# Designing a minibinder against an acyl dehydratase

The target is an acyl dehydratase sequence from Alphaproteobacteria. Its site is a mostly helical surface with a short strand alongside, mixing nonpolar and charged side chains.

Target sequence: MQNLIESSLTVNHSAIQKYAKITNDYNPIHVDPEFAKNTPFGDVIAHGTMSLSLIWQSAARSFGKDAVAAAKLNIRFSKPVRNGDTVTAGGHQSTEDPNRYEVFVKTQNDDVVIKGWLEL

Starting binder, 85 residues: PNPMLVQFLEIIIKKVKDKKLKKRLERIVERIKKSDDEEEVIELLAEFVSAVKKYIKESSDDDAKEVAPLFQIFQPALMAFVAGN

This is the structural model for those sequences.
């Protein structure tokens, strides 16, 4: 069973602000500490798509850019990424279909942020 | 700038069939490749993203449907760049 090459990233306020600018996604839960303080999270959280990016980096490192362009990804988000979290994307080959990989993104505390599958 | 980021931008450009948009996106990427200024790269990336989002939103043809999944991959792929790697 082949494992994906893992990709990791530490998410901080600067990264979130740059991402917000590039994507034009200024939802206050991501960029406004005063707003985020009053949510159940108590602090700003990263854009969900920031965590998703690590799966595509892991895939590109494992199979190359051409394979990534043709690949299909089906995932769900289950937990937020908080300011200061380190997230790691990885995956392992399905025992039932060699072209399918079960993928995940986890925090430094082993909280699963994303779970799903990648099909080549 | 990060070679992997540039590779993802080029993958998107390959799927764009609108000639005017493709040329505009190619010029943006060439400026990104030449820039040593992170703030300039961020602005150029914002221009790239805005142009692709507009194309996806305004186009009704099958070509835009091929670009939309790649664009979603590109947005998450920005993470390594914004973290300073």

All structures are predicted, and the binding outcomes are computed from them rather than measured. Substitutions are always in the binder, and each variant is compared with the parent, the best design so far.

## Variant 1

Is it correct that F to W at position 8 outperforms the parent?

Result: No, predicted binding is on par. In helix 1, F8 grazes target A60, while the larger W8 rests against target K65 without evident benefit. The parent stays.

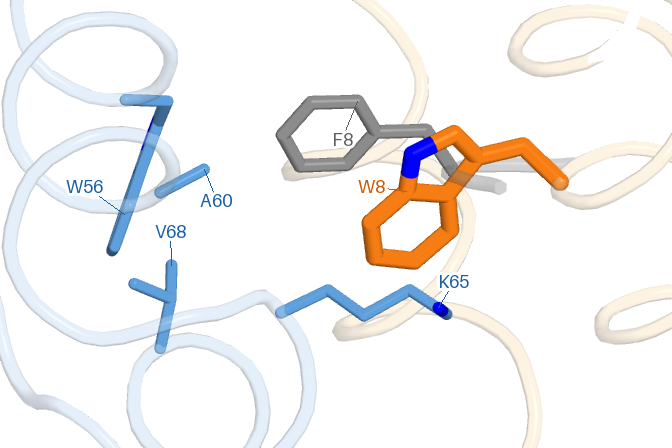
F to W at position 8 near target W56, A60, K65 and V68, with the old side chain gray, the new one orange and target residues blue. Each close-up shows one of several predicted models, with close polar atoms joined by dashes; the discussion ignores those that don't recur across predictions.

## Variant 2

After M to E at position 4, does binding go down?

Result: No, predicted binding goes up, and this becomes the parent. Neither side chain at this helix 1 position touches the target steadily, so contacts do not explain the gain.

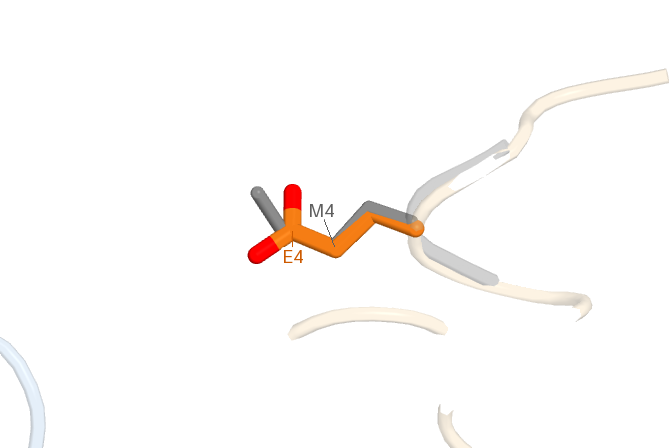
M to E at position 4, with the old binder overlaid on the new pose and no target residue close enough to draw.

## Variant 3

Is K to R at position 53 a gain, a loss or neutral?

Result: Predicted neutral. In helix 3, K53 only brushes target T23 in this comparison, whereas R53 hydrogen-bonds to its backbone. The swap preserves the positive charge and is not kept.

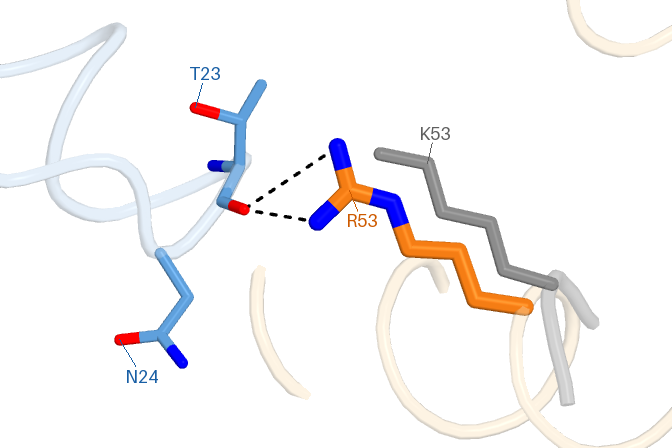
K to R at position 53, near target T23 and N24.

## Variant 4

Does combining E to S at position 39, A to R at 46, Q to R at 75 and L to F at 78 outperform the parent?

Result: No, it is predicted to underperform and is dropped. The pose shifts. S39 loses a faint contact with target K21, R46 touches target K21 as well as I22, and position 75 moves from target S53 to T23. In helix 4, F78 loses the leucine's contacts with target Y19 and I22. The ring may fit poorly, but no substitution is tested alone.

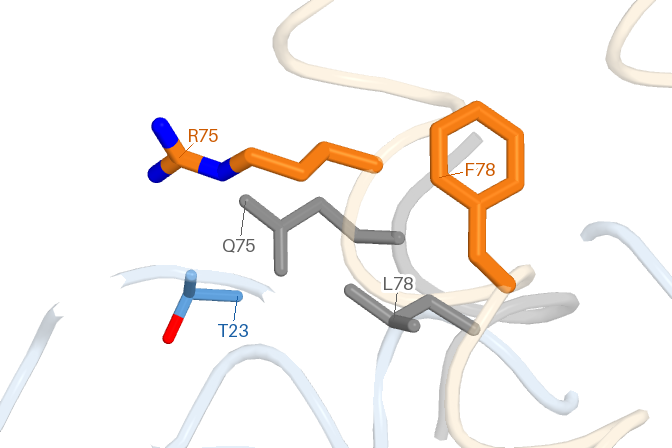
Q to R at position 75 and L to F at 78 with target T23, the old binder overlaid on the new pose.

## Variant 5

With E to D at position 39 and Q to K at 72, does binding fall?

Result: No, predicted binding stays level. D39 slips away from target K21. In helix 4, K72 keeps the contact with target W56 and adds hydrogen bonds to the backbone of target V68, A69 and A71. Lysine suits backbone carbonyls, yet the pair brings no net gain and is set aside.

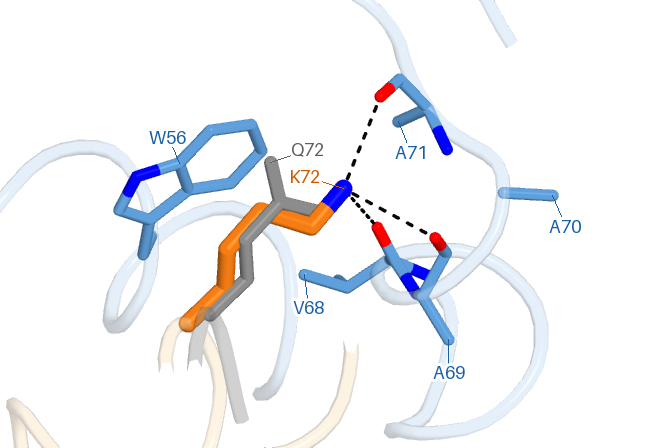
Q to K at position 72, near target W56, V68, A69 and A71.

## Variant 6

How would you label E to Y at position 39 with E to N at 43: gain, loss or neutral?

Result: A predicted loss, so the parent stays. Y39 makes no steady contact. In helix 3, E43 forms a salt bridge with target K21, which N43 reduces to a hydrogen bond. Removing two acids near this lysine plausibly weakens the attraction.

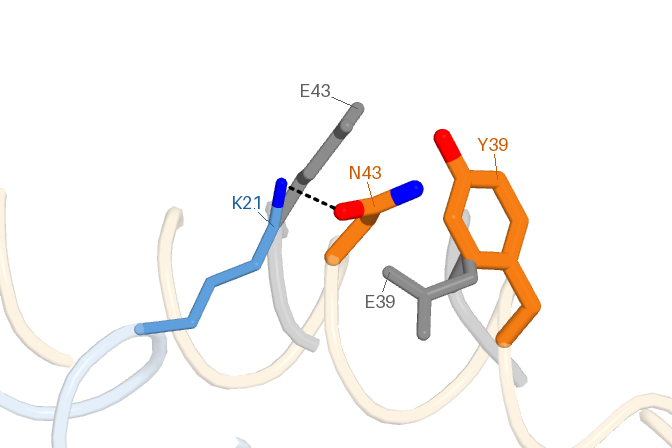
E to N at position 43 and E to Y at 39, with target K21.

## Variant 7

Is it true that I to W at position 42 with I to E at 73 beats the parent?

Result: No, it is predicted to do far worse and is discarded. In the parent, I42 lies against target K18, K21 and I22, and I73 against target V68 and A69. The variant has no reliable pose. Bulk at 42 or charge beside nonpolar residues at 73 could be responsible.

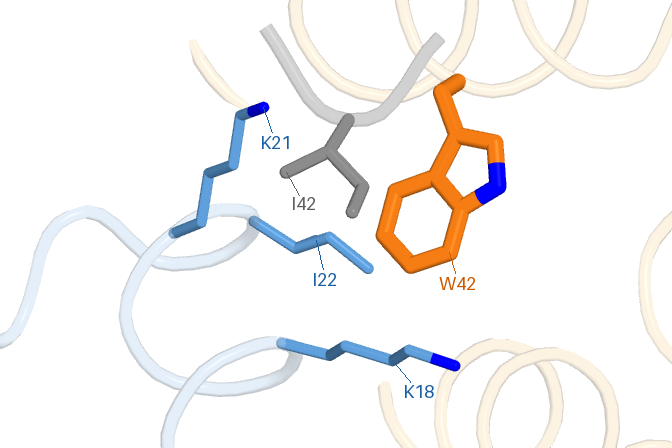
I to W at position 42, with target K18, K21 and I22.

## Variant 8

Do I to V at position 42 and V to L at 82 lower binding?

Result: No, they raise predicted binding, and both carry forward. V42 retains the contacts with target K18, K21 and I22. In helix 4, V82 touches target K18, while L82 also reaches target L9 and Y19. The longer side chain probably fills this nonpolar patch better, though valine may contribute too.

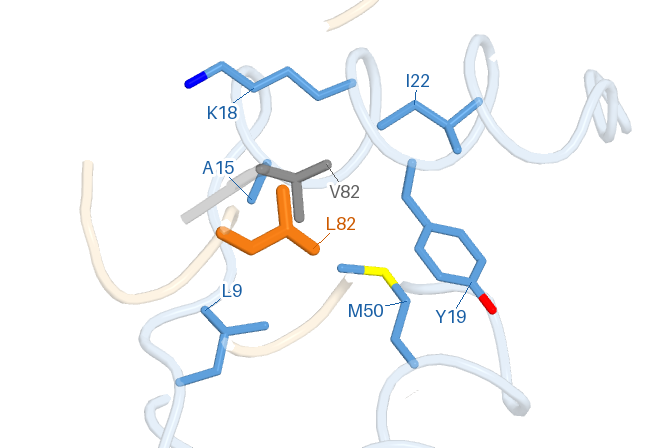
V to L at position 82, near target L9, K18 and Y19.

## Variant 9

Classify this set as gain, loss or neutral: Q to K at position 72, L to I at 78, M to I at 79 and N to Q at 85.

Result: Neutral in the prediction, and none is kept. K72 adds target A69, I78 preserves the contacts with target Y19 and I22, and position 85 still skims target K18. I79 holds target S53 and L54 but exchanges Y19 and Q57 for M50. Similar aliphatic side chains seem tolerated at 78 and 79.

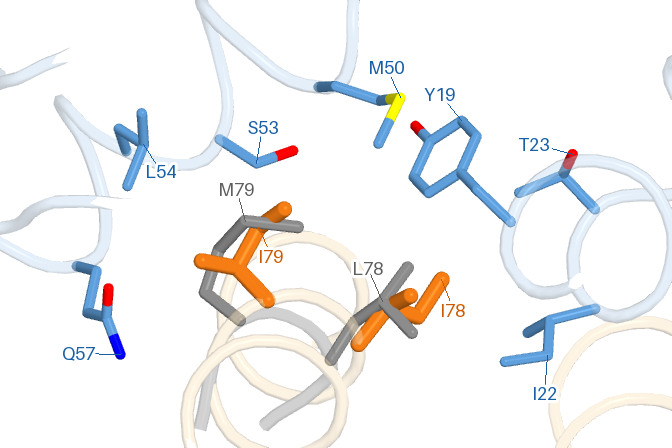
M to I at position 79 and L to I at 78, near target Y19, I22, M50, S53 and L54.

## Variant 10

Is it correct that V to R at position 49 with A to Q at 83 outperforms the parent?

Result: Correct, it is predicted to bind better and becomes the parent. In helix 3, R49 keeps valine's contact with target I22 and hydrogen-bonds to the backbone of target T23, a bond binder K53 gives up. A83 hardly reaches the target strand, whereas Q83 hydrogen-bonds to target S7, Q57 and the S8 backbone. Both longer side chains find polar partners, so either may help.

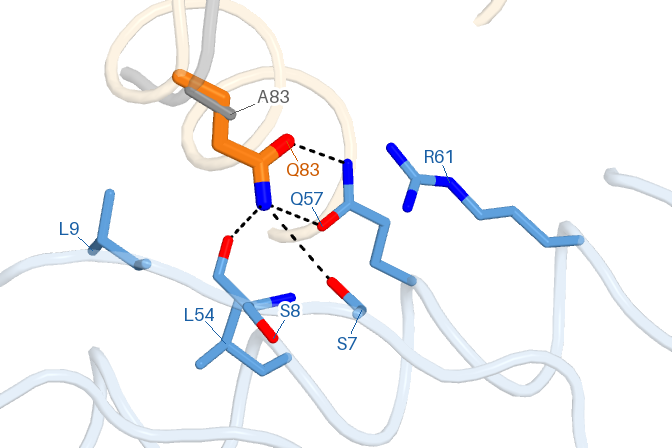
A to Q at position 83, near target S7, S8 and Q57.

## Variant 11

After Q to H at position 7, F to M at 8, E to P at 39 and L to E at 82, does binding drop?

Result: Yes, predicted binding drops sharply, and the parent stays. No dependable pose remains. In the parent, Q7 and F8 touch target K65, and L82 sits against target L9, K18 and Y19. Glutamate may be costly in that largely nonpolar spot, and proline may disturb helix 3, but the causes cannot be separated.

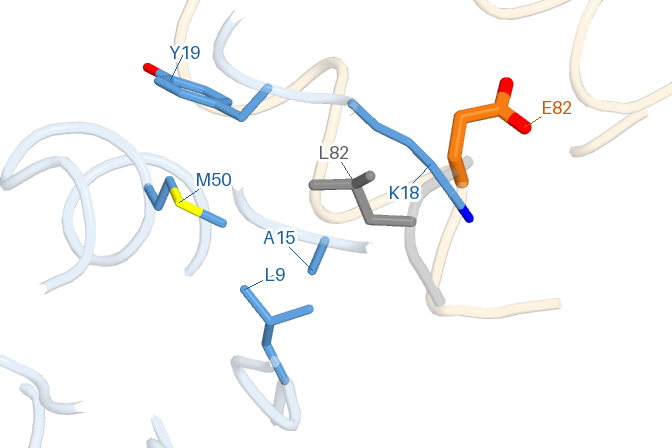
L to E at position 82, with target L9, K18 and Y19.

## Variant 12

Is V to Y at position 42 with F to L at 74 a gain, a loss or neutral?

Result: A large predicted loss, and it is dropped. Y42 keeps valine's contacts and adds a hydrogen bond to target K18, but L74 loses the phenylalanine's contact with target I22. Both variants with a ring at 42 fare badly, suggesting limited room, though each carries a second substitution.

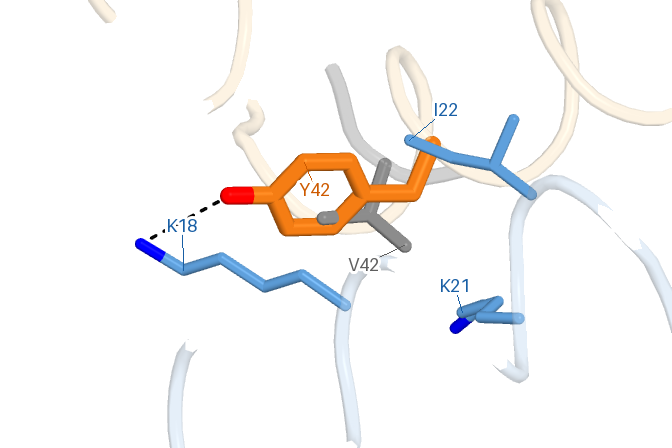
V to Y at position 42, with target K18, K21 and I22.

## Variant 13

Does Q to S at position 75 outperform the parent?

Result: No, computed performance is on par, and the parent stays. Q75 hydrogen-bonds to target Y19 and S53, while the shorter S75 simply touches S53. Those bonds appear dispensable, or perhaps a new one from binder Q83 to target R61 compensates.

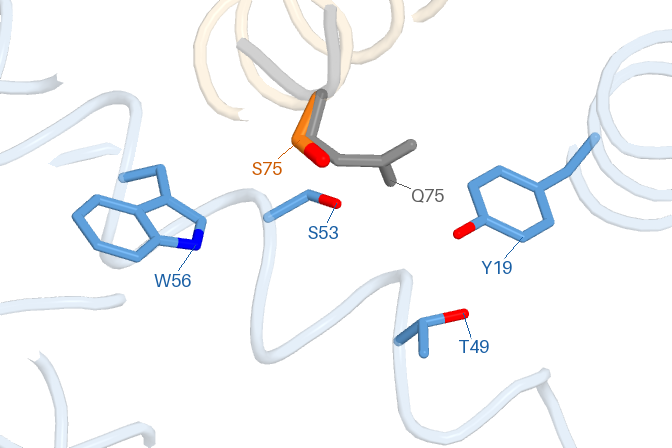
Q to S at position 75, near target Y19, S53 and W56.

## Variant 14

With P to S at position 3, I to A at 11, Q to K at 72 and P to A at 76, does binding decline?

Result: No, it is predicted to rise, and all four carry forward. Position 3 remains off the interface, A11 still touches target K65, and A76 still touches target W56 and Q57. K72 hydrogen-bonds to the backbone of target A69 and A71 instead of V68, and binder K15 gains a salt bridge with target D66. Both earlier variants with K72 are neutral, so other changes probably matter. Removing a proline may steady helix 4.

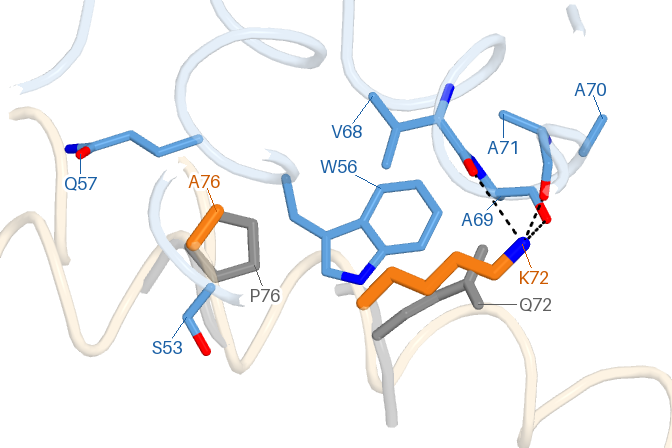
Q to K at position 72 and P to A at 76, near target W56, Q57, A69 and A71.

## Variant 15

Label Q to E at position 7 with P to G at 69 as gain, loss or neutral.

Result: Predicted neutral, and neither is kept. Like Q7, E7 only grazes target K65, forming no salt bridge. Lacking proline's ring, G69 loosens the contact with target A69 at no evident cost.

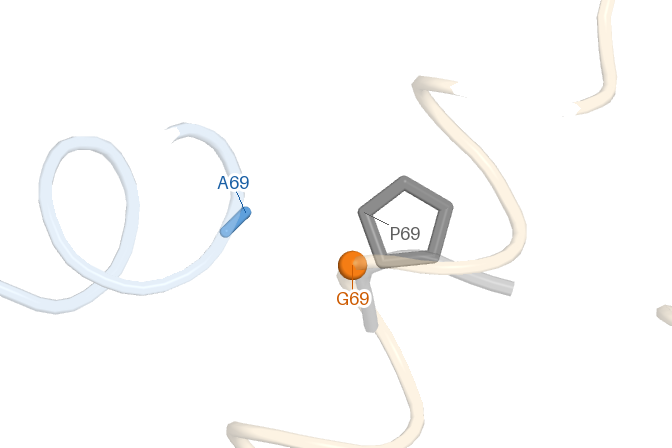
P to G at position 69, with target A69.

## Variant 16

Is it true that K to N at position 15, L to Y at 45, I to R at 73 and Q to E at 75 together beat the parent?

Result: No, the predicted performance is far worse, and the parent stays. N15 loses the salt bridge with target D66, while Y45 still touches target I22. R73 leaves target K65 for W56 and the backbone of V68 and A69, and E75 loses contact with target W56. Binder E4 also loses its bonds to target Q57 and R61. The lost charge pairs may matter, though no single cause is isolated.

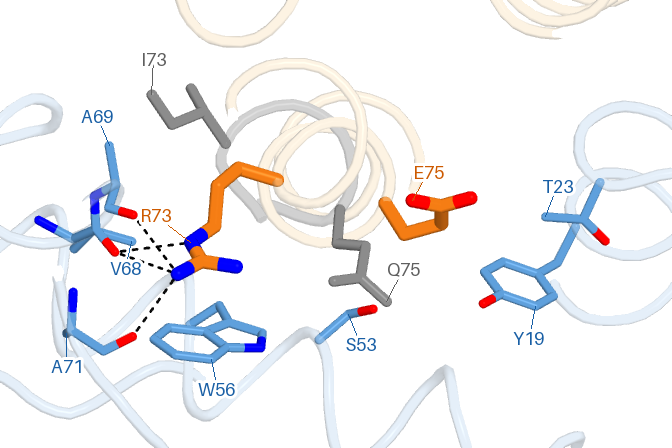
I to R at position 73 and Q to E at 75, near target S53, W56, V68 and A69.

## What this target wants from a binder

The best design is variant 14, which also carries the substitutions of variants 2, 8 and 10. It has a confidently modelled interface and is predicted to bind far better than the start.

Final sequence: PNSELVQFLEAIIKKVKDKKLKKRLERIVERIKKSDDEEEVVELLAEFRSAVKKYIKESSDDDAKEVAPLFKIFQAALMAFLQGN

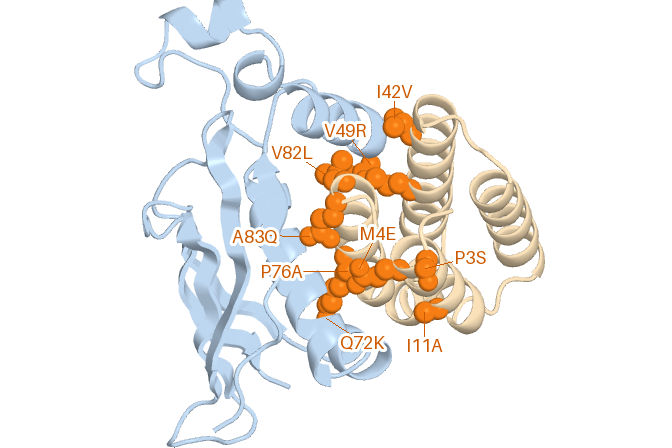
The final complex, with the target pale blue, the binder pale orange and side chains that differ from the start as orange spheres.

The predictions favor a nonpolar core from helices 3 and 4. Binder V42, L45, A46, F74, L78 and F81 surround target I22, while M79 and L82 cover the patch around target Y19. Compact aliphatic side chains suit 42, leucine suits 82, and isoleucine seems acceptable at 78 and 79.

Around this core, the predictions favor complementary charges: binder E4, E38 and E43 pair with target R61, K18 and K21, and binder K15 with target D66. Long hydrogen-bond donors at 49, 72 and 83 reach the target's backbone.

They argue against rings at 42 and 78, charges at 73 and 82, and removing the charges at 15 and 43. These cautions all come from combined substitutions, so each remains an inference.